Engineer: The target is an FMN-binding domain-containing protein from Actinomycetes, possibly just one domain of it.

Target sequence: MTGTATGRVSSTPYGPVQVAVTMVKGRITGIRALRTPTDAARSRQIAAMAVPRLTREALDAQGAGIDAVSGASYTSQGYVQSLQSALDRAGARAH

Starting minibinder sequence: MVDLEEVVKEAVKNGEVGVPVGGVVLELTKSGDRFIVSIFLPKKGLEAAYLAKSPKNEEERKKAVKEIKEALKEAKKEFEEALSQ

Modelled complex:
Amino acid sequence: MTGTATGRVSSTPYGPVQVAVTMVKGRITGIRALRTPTDAARSRQIAAMAVPRLTREALDAQGAGIDAVSGASYTSQGYVQSLQSALDRAGARAH
Amino acid sequence: MVDLEEVVKEAVKNGEVGVPVGGVVLELTKSGDRFIVSIFLPKKGLEAAYLAKSPKNEEERKKAVKEIKEALKEAKKEFEEALSQ
């Protein structure tokens, strides 16, 4: 289980969220947030605050079973859905 | 020009450092015996982050700096593609 996988785009009321993961020997070694809600200034502020926190949580937890960031519930949900999709794809490629 | 060797030294000493580098933000944060290396555009909500081992000596620091340089290059390319859609 070594490689890179891009998650599905997760739609939220504020815009799309998409992440990709890099796996080495079955562990998450990197996460990239490639699309986040940026159309409105409020959505950009929420993403700028939430995305780094979600990424840190996911790296620490080694998965998508992480807490939503307060004040960013839709962005958090979109992040988690896309991340889980990426992990599922990474697992399928490893087999 | 940011001195990445000093950035890494500061991260090892203090457990956290963040600096702007060439239009992105580079942040290193201690997580156990590793660092999370984050490269991000806050106003665009884009990020590339990876786990790196904490360097124990000068040779490992030089390797970490080389890794960060490559990661900055890769992140910039990926961010440009994401913004172009």

All structures and binding outcomes here are computed predictions, and none has been measured.

Would the binder's Glu78Leu mutant bind better or worse than the starting design?

Analyst: Worse, by prediction. Glu78, in the binder's second helix, forms a salt bridge with target Arg32 and rests against Arg32 and Leu34. The mutant has no reliable docked structure. Leucine could suit Leu34, but it cannot pair with arginine's charge, which probably explains the loss.

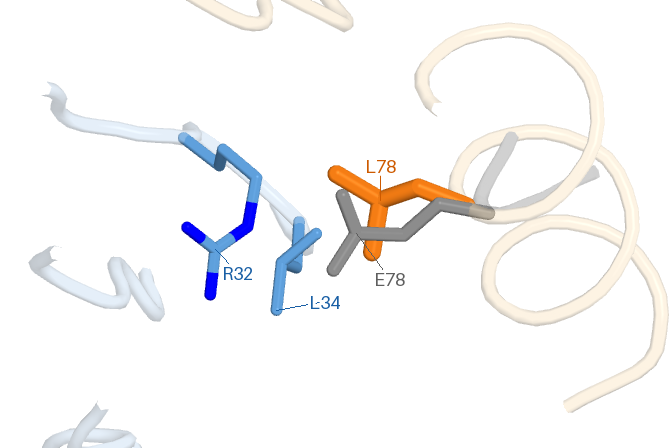
Glu78Leu is overlaid on the earlier pose near target Arg32 and Leu34, with the old side chain gray, the new one orange and target residues blue. These views use one predicted model apiece and draw its polar contacts as dashes; the discussion ignores those that don't recur across predictions.

Engineer: Gly45Tyr would impair recognition of the target. True?

Analyst: True, predicted recognition suffers. Gly45, in the binder's fourth strand, makes a backbone hydrogen bond to target Thr36, and with tyrosine the binder's placement becomes uncertain. The site may need glycine's small size or its unusual range of backbone angles.

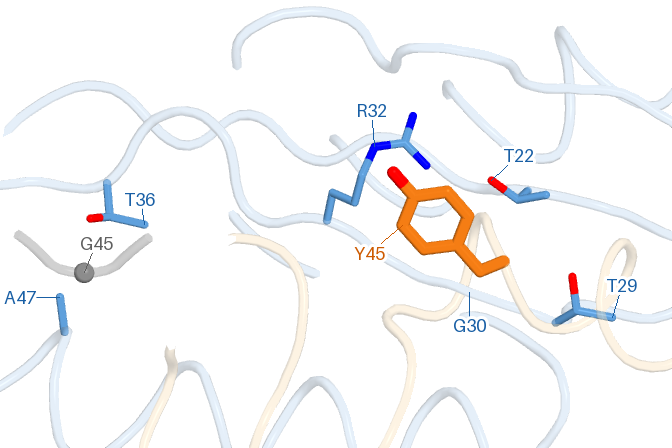
Gly45Tyr is overlaid on the earlier pose, with target residues including Thr36 and Ala47.

Engineer: Thr29Val+Leu51Gln makes a better binder. Agree or disagree?

Analyst: Disagree; it is predicted to bind worse. Binder Thr29, in the second strand, lies against target Arg56. Binder Leu51, in the fourth, pairs its backbone with the target's own Thr29 and touches Leu59. No dependable complex emerges. Polar glutamine may be a poor neighbor for Leu59, but the substitutions' effects cannot be separated.

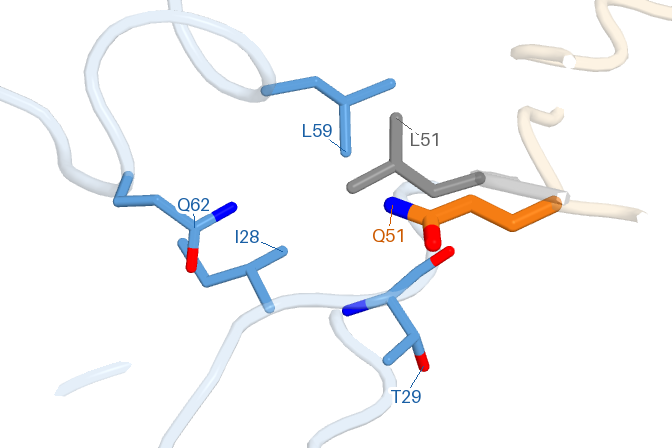
Leu51Gln is overlaid on the earlier pose near target Ile28, Thr29, Leu59 and Gln62.

Engineer: Does Ala49Tyr retain, exceed or fall short of the starting design's binding?

Analyst: It falls short in the prediction. Binder Ala49 shares a backbone hydrogen bond with target Ile31, where the fourth strand runs alongside a target strand. The mutant's binding position is unresolved. Paired strands must lie close, and an aromatic ring may crowd them.

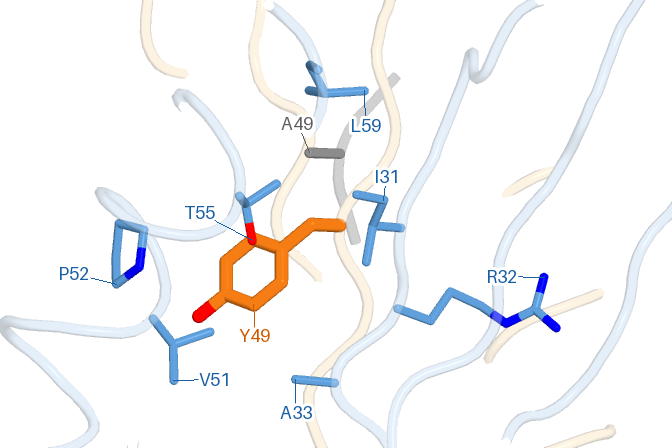
Ala49Tyr is shown with target residues including Ile31, Thr55 and Leu59.

Engineer: How does predicted affinity change with Met1Asp?

Analyst: Predicted affinity rises, and this mutant becomes the incumbent, the design to beat. Neither residue at the binder's N-terminus touches the target consistently, so contacts don't explain the gain.

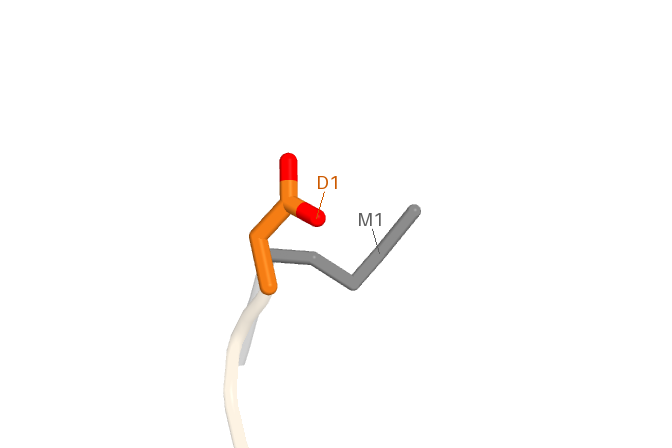
Met1Asp is shown with no target residue close enough to draw.

Engineer: With Leu46Lys+Leu51Pro, does the binder become less sticky toward the target?

Analyst: Yes, it is expected to be far less sticky. In the binder's fourth strand, Leu46 meets target Leu34, while Leu51 bonds to target Thr29 and touches Leu59. The mutant cannot be placed with confidence. Lysine brings charge to a hydrophobic contact, and proline lacks the amide hydrogen used in strand pairing; either or both could be responsible.

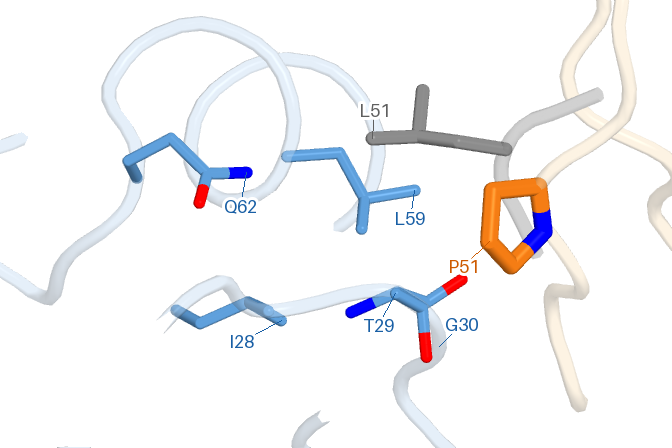
Leu51Pro is overlaid on the earlier pose, with target residues including Thr29 and Leu59.

Engineer: Would Pro42Ser bind better or worse than the incumbent?

Analyst: Far worse, as modelled. Binder Pro42 has no consistent target contact, yet serine leaves the docking uncertain. Proline's rigid ring may shape the loop between the binder's third and fourth strands.

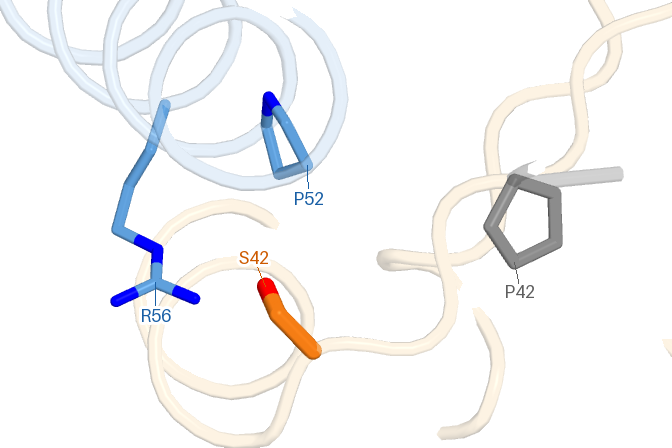
Pro42Ser is overlaid on the earlier pose with target Pro52 and Arg56.

Engineer: Lys43Glu would impair recognition. True?

Analyst: Not true; predicted recognition improves greatly, and the substitution joins Met1Asp in the incumbent. This binder loop position only grazes target Thr38 and Arg44, before and after. The new contacts appear elsewhere: binder Glu27 forms a salt bridge with target Arg56, and binder Phe40 settles against target Ala48 and Pro52. Replacing a positive charge with a negative one near Arg44 may let the binder seat better, though that is an inference.

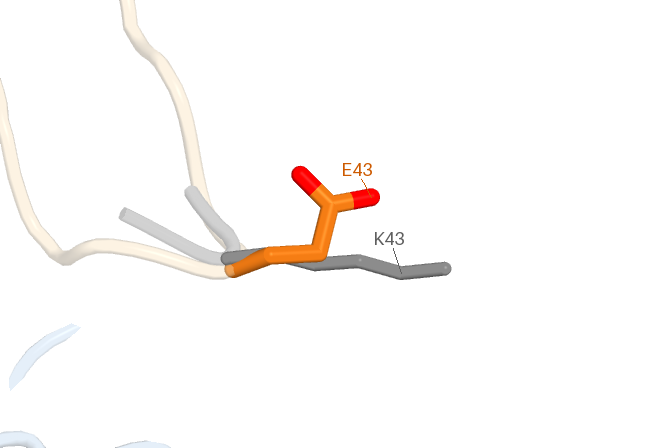
Lys43Glu is shown with no target residue near enough to include.

Engineer: Phe40Tyr+Pro42Val binds better than the incumbent. Agree?

Analyst: Disagree; computed binding is weaker. Phe40, in the binder's third strand, covers target Ala48, Val51 and Pro52, whereas tyrosine keeps only Pro52. Valine also loses Pro42's faint contact with target Ala48. A hydroxyl may suit this nonpolar helix surface poorly, but the loop change could equally be the cause.

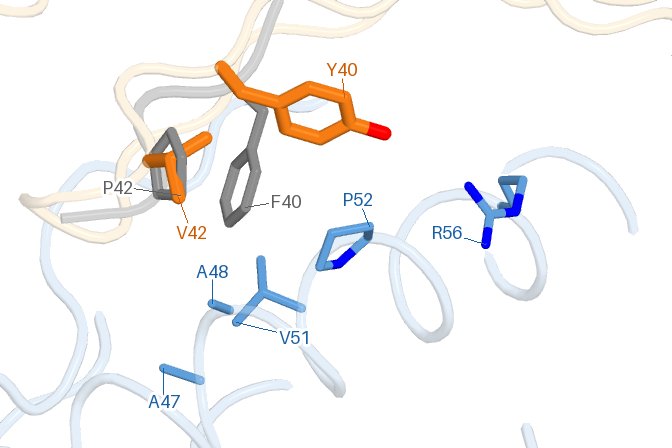
Phe40Tyr+Pro42Val is shown with target residues including Ala48, Val51 and Pro52.

Engineer: With Glu43 now present, does Pro42Ser retain, exceed or fall short of the incumbent's binding?

Analyst: It is predicted to fall far short. Binder Pro42 now brushes target Ala48, and serine again yields no trustworthy complex. Since the penalty appears with or without that light contact, loop shape seems the likelier explanation.

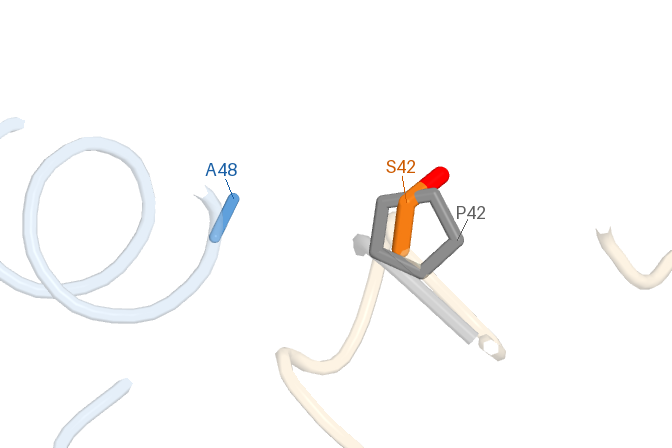
Pro42Ser is overlaid on the earlier pose beside target Ala48.

Engineer: What does Gly45Lys do to predicted affinity?

Analyst: Predicted affinity falls sharply. Binder Gly45 bonds through its backbone to target Thr36, and the lysine mutant has no clear docked position. A flexible, charged side chain also seems unwelcome, consistent with a need for glycine itself.

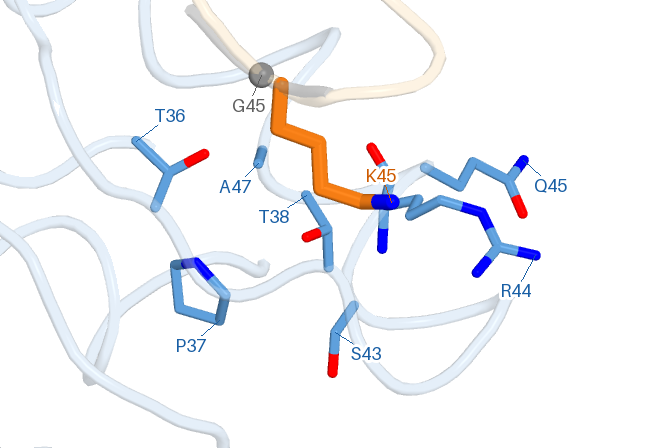
Gly45Lys is overlaid on the earlier pose, with target residues including Thr36, Thr38 and Arg44.

Engineer: Does Ile36Leu make the binder less sticky?

Analyst: Yes, much less sticky in the model. Ile36, in the binder's third strand, sits against target Arg56 and Leu59; with leucine, no arrangement is convincing. Both are hydrophobic and equal in size, so shape probably matters. Isoleucine branches next to the backbone, at the beta carbon, which favors strands.

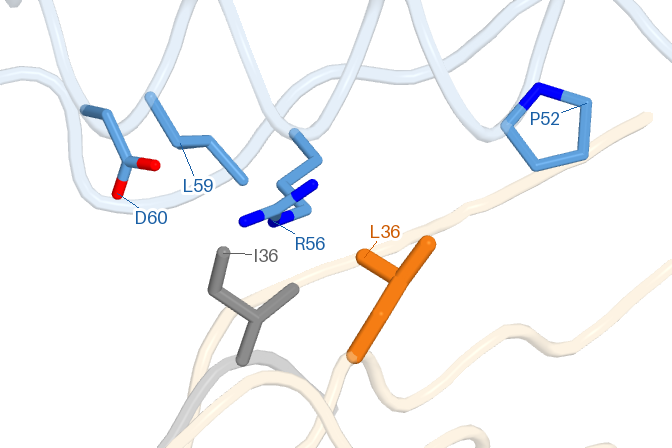
Ile36Leu is shown with target Pro52, Arg56, Leu59 and Asp60.

Engineer: Would Pro42Tyr bind better or worse than the incumbent?

Analyst: Worse, by prediction. Tyrosine contacts target Ala48 more fully than proline does, but binder Phe40 loses that same alanine, and binder Glu27 loses its salt bridge to target Arg56. Changing the loop may shift the binder enough to outweigh the local gain.

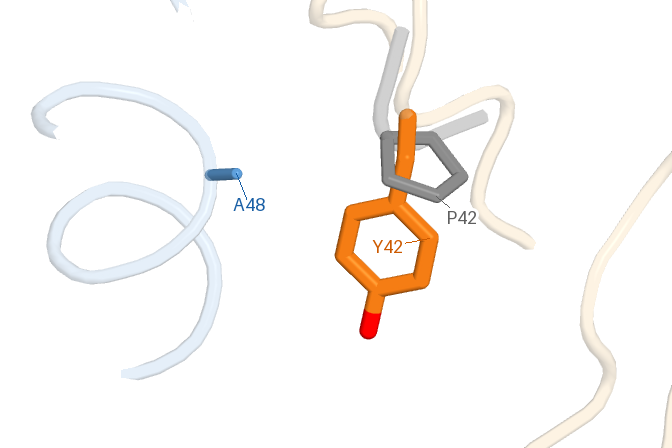
Pro42Tyr is shown beside target Ala48.

Engineer: Ile36Thr would impair recognition. True?

Analyst: True, modelled recognition weakens. Where isoleucine meets target Arg56 and Leu59, threonine only skims Leu59, and binder Ser31 loses its hydrogen bond to target Asp60. Threonine keeps the beta branch, perhaps why it costs less than leucine, but is smaller and more polar.

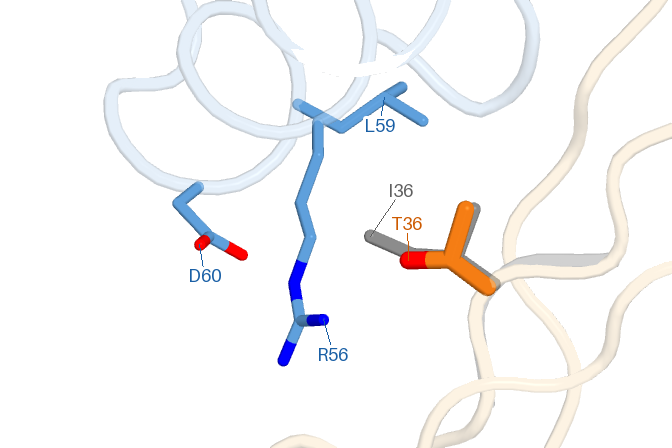
Ile36Thr is shown with target Arg56, Leu59 and Asp60.

Engineer: Gly45His+Ala49Val beats the incumbent. Agree or disagree?

Analyst: Disagree; predicted binding is far worse. These binder positions make backbone bonds to target Thr36 and Ile31 respectively, and the mutant's docking is unreliable. Both substitutions add bulk along the fourth strand. Histidine might suffice to cause the loss, given the other Gly45 mutants, so valine's own effect is unknown.

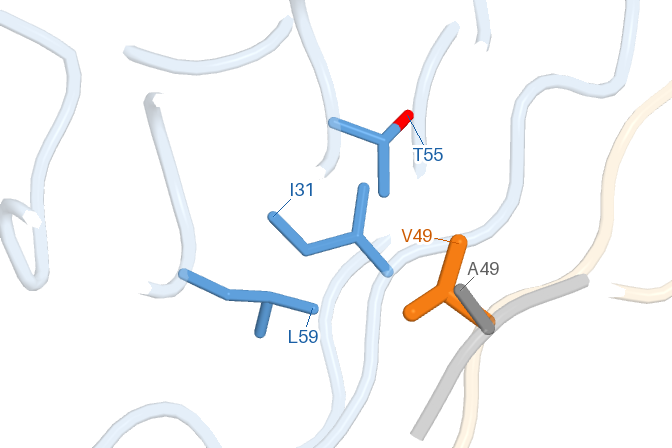
Ala49Val is overlaid on the earlier pose near target Ile31, Thr55 and Leu59.

Engineer: Does Ser31Arg+Ala82Leu retain, exceed or fall short of the incumbent's binding?

Analyst: It exceeds it in the prediction, and both substitutions are kept. In the binder's second strand, Ser31's hydrogen bond to target Asp60 becomes a salt bridge with side-chain packing, although Arg31 also approaches the like charge of target Arg56. In the second helix, Ala82 hardly reaches target Leu34, whereas leucine nestles against it, and binder Glu78 gives up its contact with Leu34. Both changes make chemical sense, but neither can be credited alone.

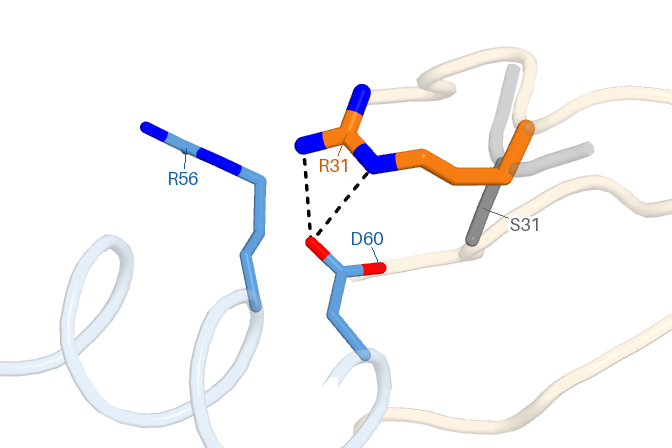
Ser31Arg is shown with target Arg56 and Asp60.

Engineer: How does Gly45Met change predicted affinity?

Analyst: Predicted affinity drops steeply. Glycine's backbone bond to target Thr36 gives way to a complex that cannot be modelled confidently. Aromatic, charged and now flexible hydrophobic replacements all lose, suggesting a constraint of space or backbone geometry.

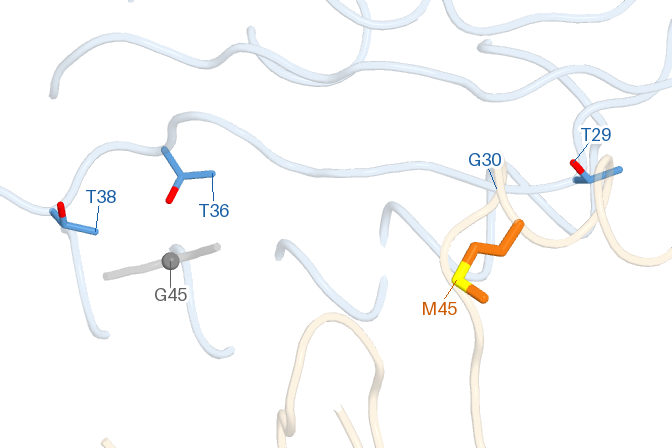
Gly45Met is overlaid on the earlier pose, with target residues including Thr36 and Thr38.

Engineer: Which design is best overall?

Analyst: The one carrying Met1Asp+Ser31Arg+Lys43Glu+Ala82Leu. It is predicted to bind far better than the starting design, with a confidently modelled interface.

Final sequence: DVDLEEVVKEAVKNGEVGVPVGGVVLELTKRGDRFIVSIFLPEKGLEAAYLAKSPKNEEERKKAVKEIKEALKEAKKEFEELLSQ

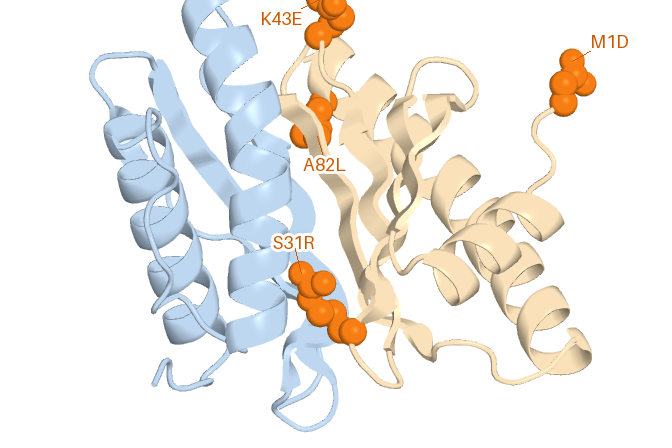
The final complex shows the target in pale blue, the binder in pale orange and side chains differing from the start as orange spheres.

Engineer: What does this target want from a binder?

Analyst: The predictions favor a strand whose backbone pairs with the target's: binder Glu47, Ala49 and Leu51 meet target Ala33, Ile31 and Thr29, while Gly45 bonds to Thr36. Binder Glu47 also hydrogen-bonds to target Thr55.

They favor well-fitted hydrophobic side chains alongside: binder Phe40 on target Ala48, Val51 and Pro52; binder Ile36 and Leu51 on target Leu59; and binder Leu46 and Leu82 on target Leu34. Complementary charges complete the interface, with binder Glu27, Glu78 and Arg31 pairing with target Arg56, Arg32 and Asp60 respectively. The binder's loop does best with proline at 42 and glutamate at 43, although neither makes much contact.

They disfavor replacing binder Gly45 or Pro42, putting an aromatic ring at 49, swapping Glu78 for leucine, or exchanging Ile36 for even a close relative. Phe40, Leu46 and Leu51 also look worth keeping, though the evidence there comes only from combined substitutions.